The target is the bacterial glycine cleavage system H protein.

Target sequence: MSYPADYKYTKEHEWISVDGAKGLVGITDYAQNSLGDIVFVDLPKVGDKVEAGKIFGSVESVKAVSDLYSPVTGTVTEVNETLKDAPEKINADANATWMLKVDVSDAAELNGLLSAADYEKFVSEETGH

Starting minibinder sequence: SDIFDEIAEEFKRFSEEEFERRLDEIVDRAERYLRELERRGGGERARRFPNREILRRHLERIFYYVMRKKREARQ

In silico complex, binder last:
């Protein structure tokens, strides 16, 4: 499944999976495929604030470095430390490989994000399919 | 092809000793490539590597990724 139906998506190719006030944040399968082999991720620390639409970190592949944009405003409650030693887990299964856990402070921001269907349409239009 | 893809391919044939010995040369090659990109108007990538230290770290990250993949392939 390329784009889980219960996730919300940004046009910058991040996803968020929300359970109550808790959100898991990662990048989409499209993003990891476009980047290629991921060699490093630069993530915030527990306790840091993130803001919807603002950069929270970066991802480095062999050929590219891309900024990571937060889908929501909130406080970082956990960082996926396994990505320090094995960032390529994102390539193996981007949908299952969360980068941050966030305590979502403004749930209304979720209404501005793309559904899986709208994200799939967005990606299709960007690639000319 | 991209200079970093070429460097990653070369790294598959390096030992750690060879990497340490040749890293400065490899950084010089990547710097020259990025300067040329900047001159040709493709400078967004060059701006991600604003100094030699950041570029060196990126190349180190590529090398250790390559070494990890080599060890995994042997298992």
């Amino acid at each position: 499944m390329s784009y889980p139906a219960d996730y919300k998506y940004t046009k910058e190719h991040e996803w968020i999976s929300v359970d109550g006030a808790k959100g898991l944040v990662g990048i989409t399968d499209y993003a990891q495929n476009s980047l290629g082999d991921i060699v490093f991720v630069d993530l915030p620390k527990v306790g840091d604030k993130v803001e919807a639409g603002k950069i929270f970190g970066s991802v480095e592949s062999v050929k590219a470095v891309s900024d990571l944009y937060s889908p929501v405003t909130g406080t970082v409650t956990e960082v996926n430390e396994t990505l320090k030693d094995a960032p390529e887990k994102i390539n193996a299964d981007a949908n299952a490989t969360w980068m941050l856990k966030v305590d979502v402070s403004d749930a209304a921001e979720l209404n501005g994000l793309l559904s899986a269907a709208d994200y799939e349409k967005f990606v299709s239009e960007e690639t000319g399919h | 092809s991209d200079i970093f893809d070429e460097i990653a391919e070369e790294f598959k044939r390096f030992s750690e000793e060879e990497f340490e010995r040749r890293l400065d040369e490899i950084v010089d090659r990547a710097e020259r490539y990025l300067r040329e990109l900047e001159r040709r108007g493709g400078g967004e990538r060059a701006r991600r590597f604003p100094n030699r230290e950041i570029l060196r770290r990126h190349l180190e990250r590529i090398f250790y990724y390559v070494m990890r993949k080599k060890r995994e392939a042997r298992q």

All structures and outcomes here come from computational predictions, not from measurements of binding.

The starting design is the first reference, and the first variant makes two mutations in its helix 4, R61Y and R68N. Binder R61 packs against target V39 and F40 and forms a salt bridge with E60, while binder R68 pairs with target E88 and hydrogen-bonds to the D85 backbone. The modelled interface deteriorates sharply, leaving no reliable binding geometry. Removing positive charge beside these carboxylates is a plausible cause, though the mutations cannot be judged separately.

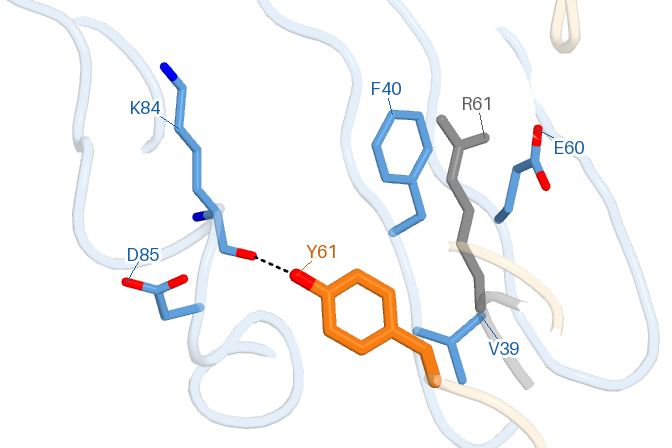
R61Y near target V39, F40, E60, K84 and D85, with the old side chain in gray, the new one in orange and target residues in blue. These views use one predicted model apiece and draw its polar contacts as dashes; the text counts only contacts that most of the models share.

R61M changes only the arginine that spans target V39, F40 and E60. It is predicted to impair binding severely, and the binder cannot be placed with confidence. Methionine is long and flexible but uncharged, so hydrophobic packing alone seems insufficient here.

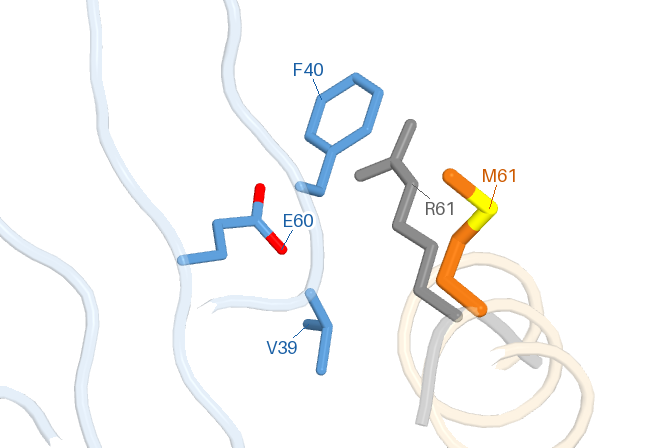
R61M beside target V39, F40 and E60.

The next variant pairs R45E in helix 3 with H58F in helix 4. Binder R45 only grazes target K63, whereas H58 hydrogen-bonds to target E60 and the V62 backbone. Predicted binding suffers greatly, and no dependable complex emerges. Phenylalanine cannot make histidine's hydrogen bonds, although the charge reversal at 45 may also contribute.

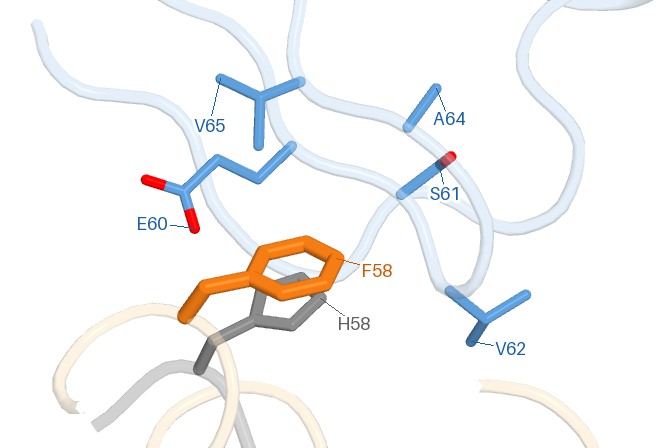
H58F with target E60, S61, V62, A64 and V65.

D2N and R68K come next. Binder D2, in a loop, lightly touches target K63, and R68 engages target D85 and E88. The modelled interface improves, and this variant becomes the reference. K68 keeps arginine's interactions and N2 remains peripheral, while binder R61 gains packing on target E60 and binder Y65 on target V62. Lysine may fit better, or losing an aspartate may help against this acidic target.

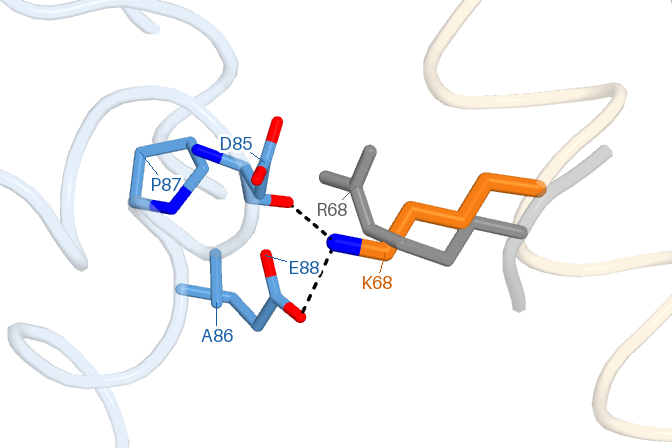
R68K beside target D85, A86, P87 and E88.

K68I replaces the lysine that bonds to target E88 and the D85 backbone. The mutation is predicted to impair binding. Isoleucine merely brushes D85, and binder Y65 loses its hydrogen bond to target D37 and its packing on V62. A long, charged side chain probably helps hold this end of helix 4 in place.

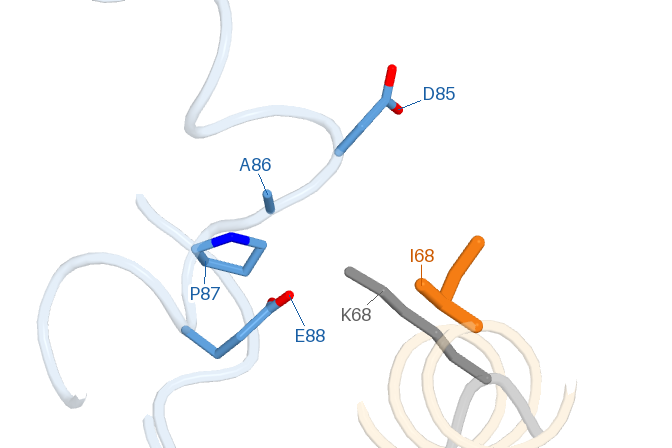
K68I beside target D85, A86, P87 and E88.

R61L is combined with K68R. In the reference, binder R61 contacts target F40 and E60, and K68 contacts target D85 and E88. The modelled interface deteriorates. L61 retains only F40, and R68 keeps the E88 salt bridge without the backbone hydrogen bond. New contacts, including a salt bridge from binder R57 to target E60, apparently fail to make up for these losses.

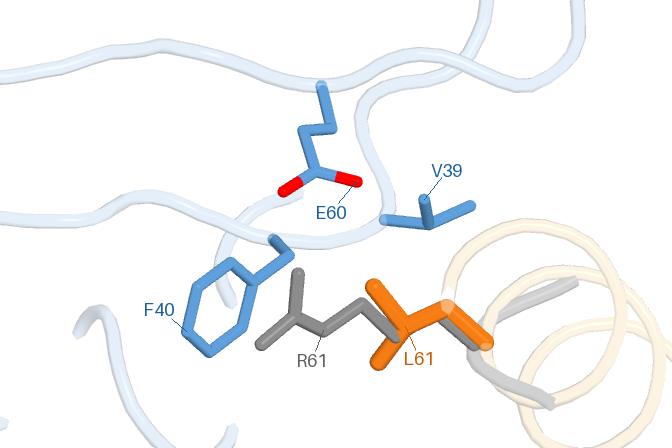
R61L with target V39, F40 and E60.

R61N puts a short amide in place of the arginine that packs on target F40 and pairs with E60. Predicted binding weakens. N61 still touches F40 and hydrogen-bonds to E60, and binder R57 again supplies a salt bridge. A neutral hydrogen bond seems an incomplete substitute for a charged pair at 61.

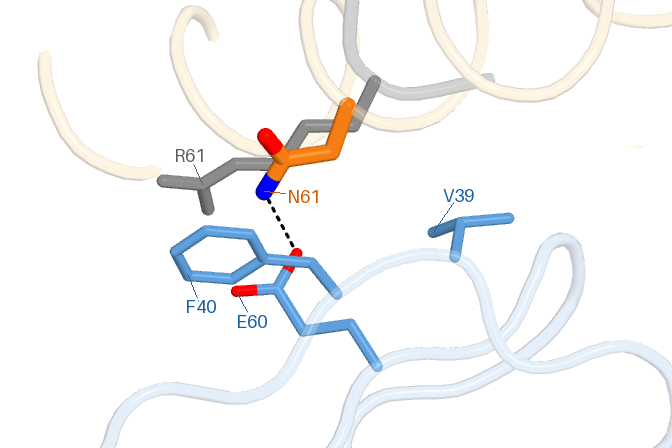
R61N with target V39, F40 and E60.

A8V enlarges an alanine in binder helix 1 that has only slight contact with target V62. This is predicted to impair binding. Valine does pack on V62, and binder R45 gains a hydrogen bond to the target K63 backbone, but binder R61 loses its packing on target E60. The added bulk may nudge the binder out of its preferred position.

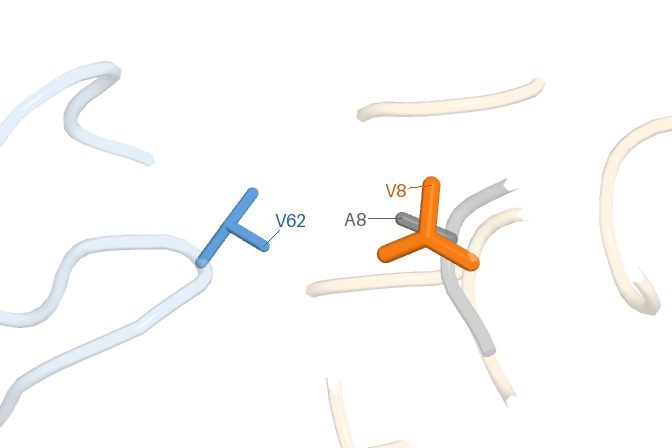
A8V next to target V62.

R48Q and F49T alter the end of helix 3 and the following loop. Both original residues pack on target V65, and R48 also forms a salt bridge with target D67. The modelled interface deteriorates. Neither replacement keeps a stable contact, so leaving V65 uncovered and D67 unpaired probably explains the decline.

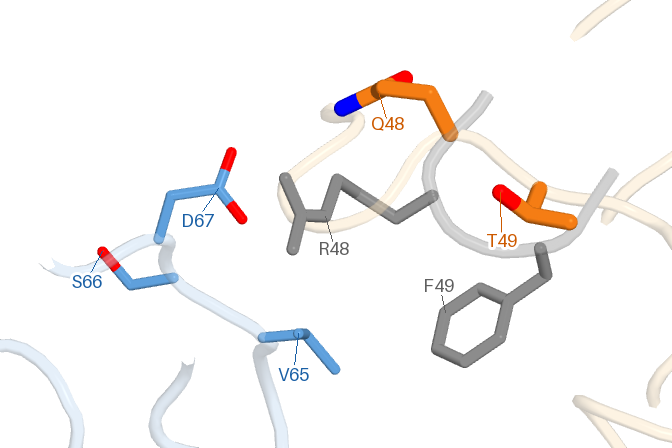
R48Q and F49T near target V65, S66 and D67.

R48W changes only the arginine that meets target V65 and D67. Predicted binding is essentially unchanged, and the reference stays. Tryptophan lies across target V65, S66 and D67, suggesting that broad packing can offset the missing salt bridge.

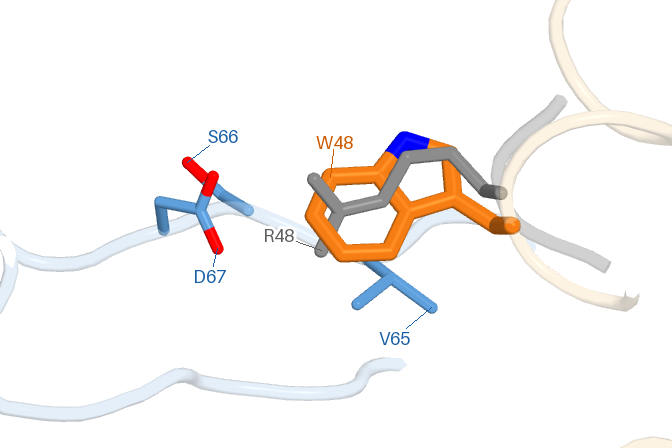
R48W against target V65, S66 and D67.

R48Q is now paired with I62V. Binder R48 contacts target V65 and D67, and binder I62 in helix 4 packs on target V62. The modelled interface holds about level, so neither mutation is kept. Q48 packs on V65 and hydrogen-bonds to its backbone, while the new valine preserves isoleucine's contact. This points to F49T as the likelier problem in the earlier pair, though it is never tested alone.

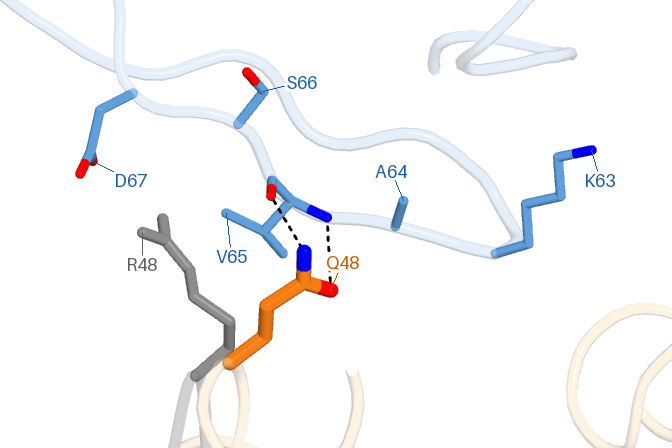
R48Q with target K63, A64, V65, S66 and D67.

H58N replaces the histidine that hydrogen-bonds to target E60 and the V62 backbone. The modelled interface deteriorates drastically, with no trustworthy placement of the binder. Asparagine can form hydrogen bonds, so polarity alone is evidently insufficient; the reach and geometry of the imidazole ring probably matter.

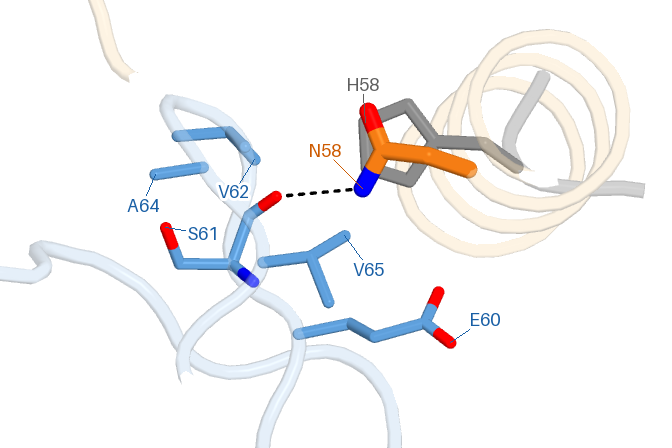
H58N with target E60, S61, V62, A64 and V65.

F4L accompanies R61F. Binder F4 in helix 1 skims target V62 and K63, while R61 engages target F40 and E60. Together they are predicted to impair binding greatly, and the pose becomes uncertain. Phenylalanine cannot pair with E60, which fits the other losses at 61, but F4L may share responsibility.

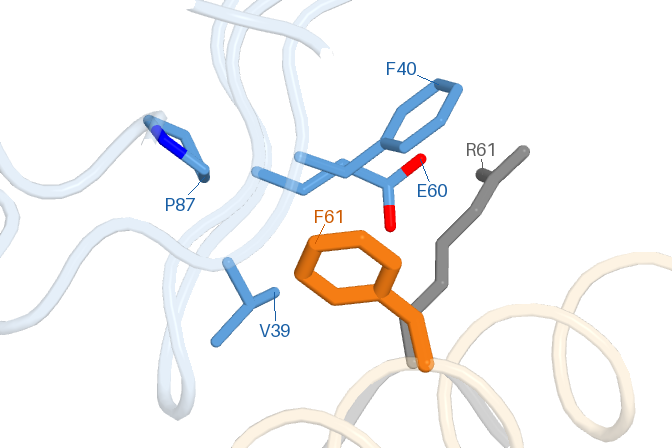
R61F, with the variant laid onto the earlier design's pose, near target V39, F40, E60 and P87.

R61Q tries a longer amide in place of the arginine beside target F40 and E60. Predicted binding falls steeply, without a credible bound arrangement. The missing charge is again a likely factor, but the contacts do not explain why glutamine fares so much worse than asparagine.

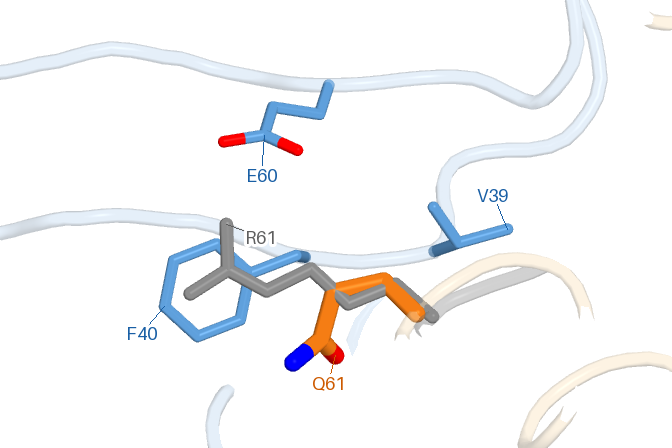
R61Q with target V39, F40 and E60.

Another variant introduces D5E and N51T. Binder D5 in helix 1 only grazes target V62 and K63, and loop residue N51 has no consistent target contact. The pair is predicted to improve binding, and both mutations enter the reference. E5 packs against K63, perhaps thanks to its extra methylene. T51 stays off the interface, but an effect on its loop cannot be excluded.

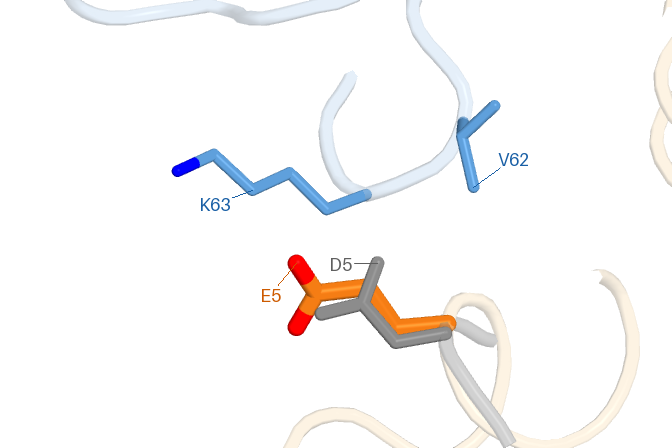
D5E beside target V62 and K63.

F4L is next combined with the reversion E5D. In the updated reference, binder F4 packs on target V62 and E5 on target K63. The modelled interface deteriorates markedly. Both shorter side chains retain only glancing contact, and binder N2 loses the packing and backbone hydrogen bond it now makes with K63. The binder's N-terminal segment seems to grip this target loop as a unit.

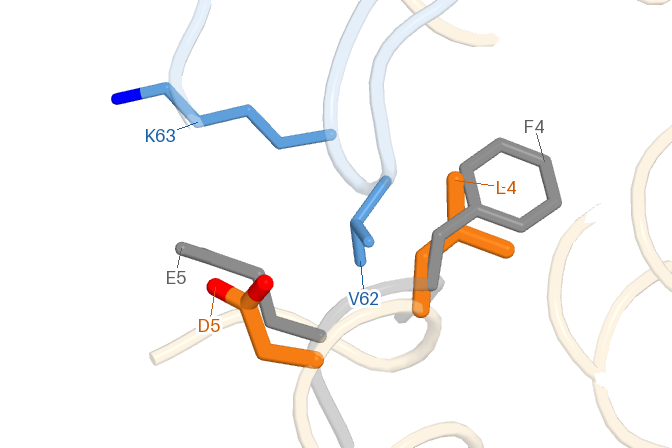
E5D and F4L beside target V62 and K63.

E5A and H58E change the glutamate resting on target K63 and the histidine bonded to target E60 and the V62 backbone. The predicted loss of binding is large, and no convincing pose remains. Glutamate at 58 would likely repel E60 and cannot donate histidine's hydrogen bonds, while alanine at 5 offers little reach.

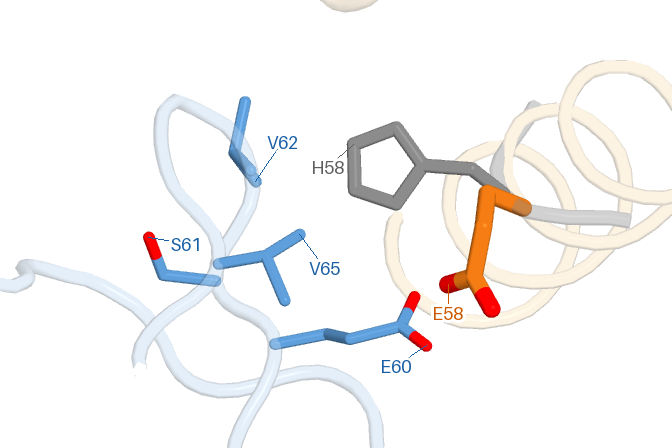
H58E, with the variant laid onto the earlier design's pose, near target E60, S61, V62 and V65.

R48A and K68M replace the binder residues that pair with target D67 and E88, respectively, and also contact target V65 and D85. These mutations are predicted to impair binding strongly. A48 hardly reaches V65, and M68 just brushes E88. Both salt bridges disappear, and alanine, unlike tryptophan or glutamine at 48, probably has too little to offer in return.

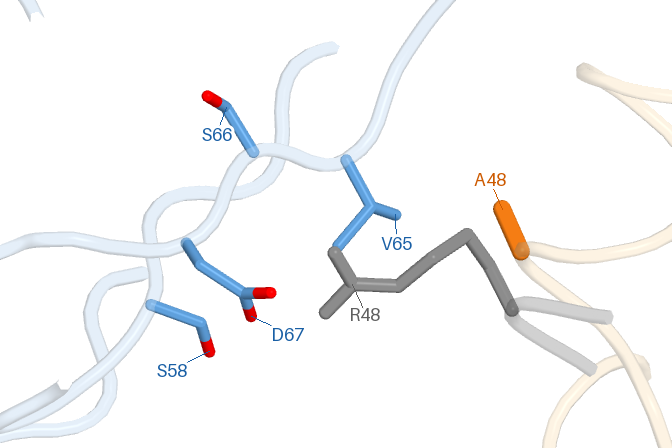
R48A near target S58, V65, S66 and D67.

R45L replaces the helix 3 arginine that lightly touches target K63. The modelled interface improves substantially, and this variant becomes the reference. Leucine itself only skims target K63 and A64, while binder R61 regains packing on target V39. Removing a positive charge near K63, or settling helix 3, could help, but the contacts alone do not explain so large a gain.

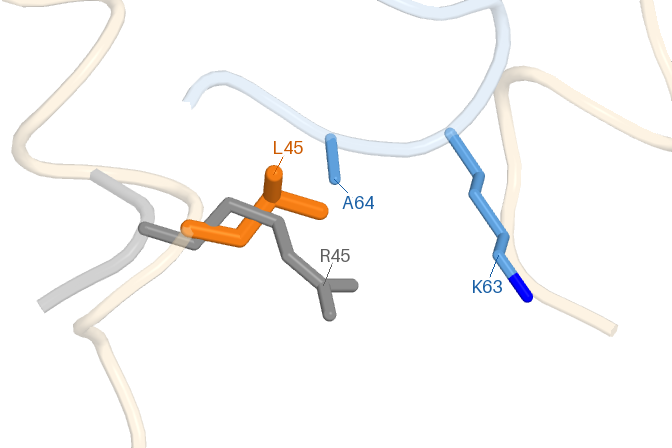
R45L beside target K63 and A64.

This design is the best overall. It carries D2N, D5E, R45L, N51T and R68K, has a confidently modelled interface, and is predicted to bind far better than the start.

Final sequence: SNIFEEIAEEFKRFSEEEFERRLDEIVDRAERYLRELERRGGGELARRFPTREILRRHLERIFYYVMKKKREARQ

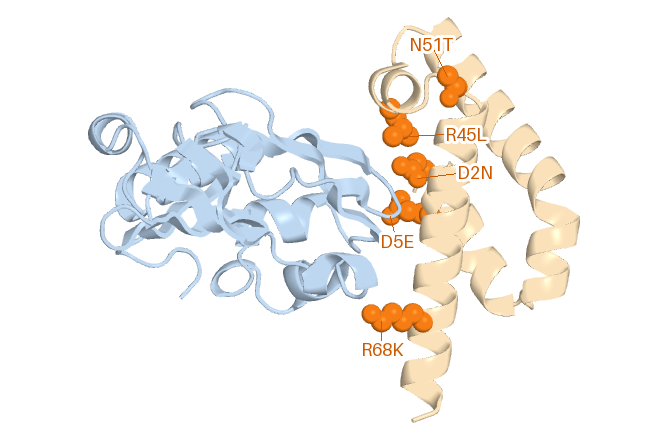
The final complex, with the target in pale blue, the binder in pale orange and side chains that differ from the start as orange spheres.

For this target, the predictions favor a helix 4 that presents precise polar groups. Binder position 58 favors histidine, bonded to target E60 and the V62 backbone. Position 61 favors arginine, which both covers target V39 and F40 and pairs with E60. Position 68 favors a long, positive side chain directed at target D85 and E88, with lysine in the best design. Binder Y65, never varied, links target D37, V39 and V62.

Around this core, the predictions favor hydrophobic cover for target V62 from binder F4 and an isoleucine or valine at 62, and for target V65 from binder F49. Position 48 accepts arginine, tryptophan or, alongside I62V, glutamine. Near target K63, leucine is preferred to arginine at binder position 45, and N2 and E5 supply contacts, though each was introduced with a second mutation.

The predictions argue against replacing binder H58 or R61, making 68 hydrophobic, enlarging A8 to valine, or shortening the side chains at 4 and 5, or at 48 and 49, together. Binder E72 remains close to the like-charged target E88, a possible repulsion that no variant tests.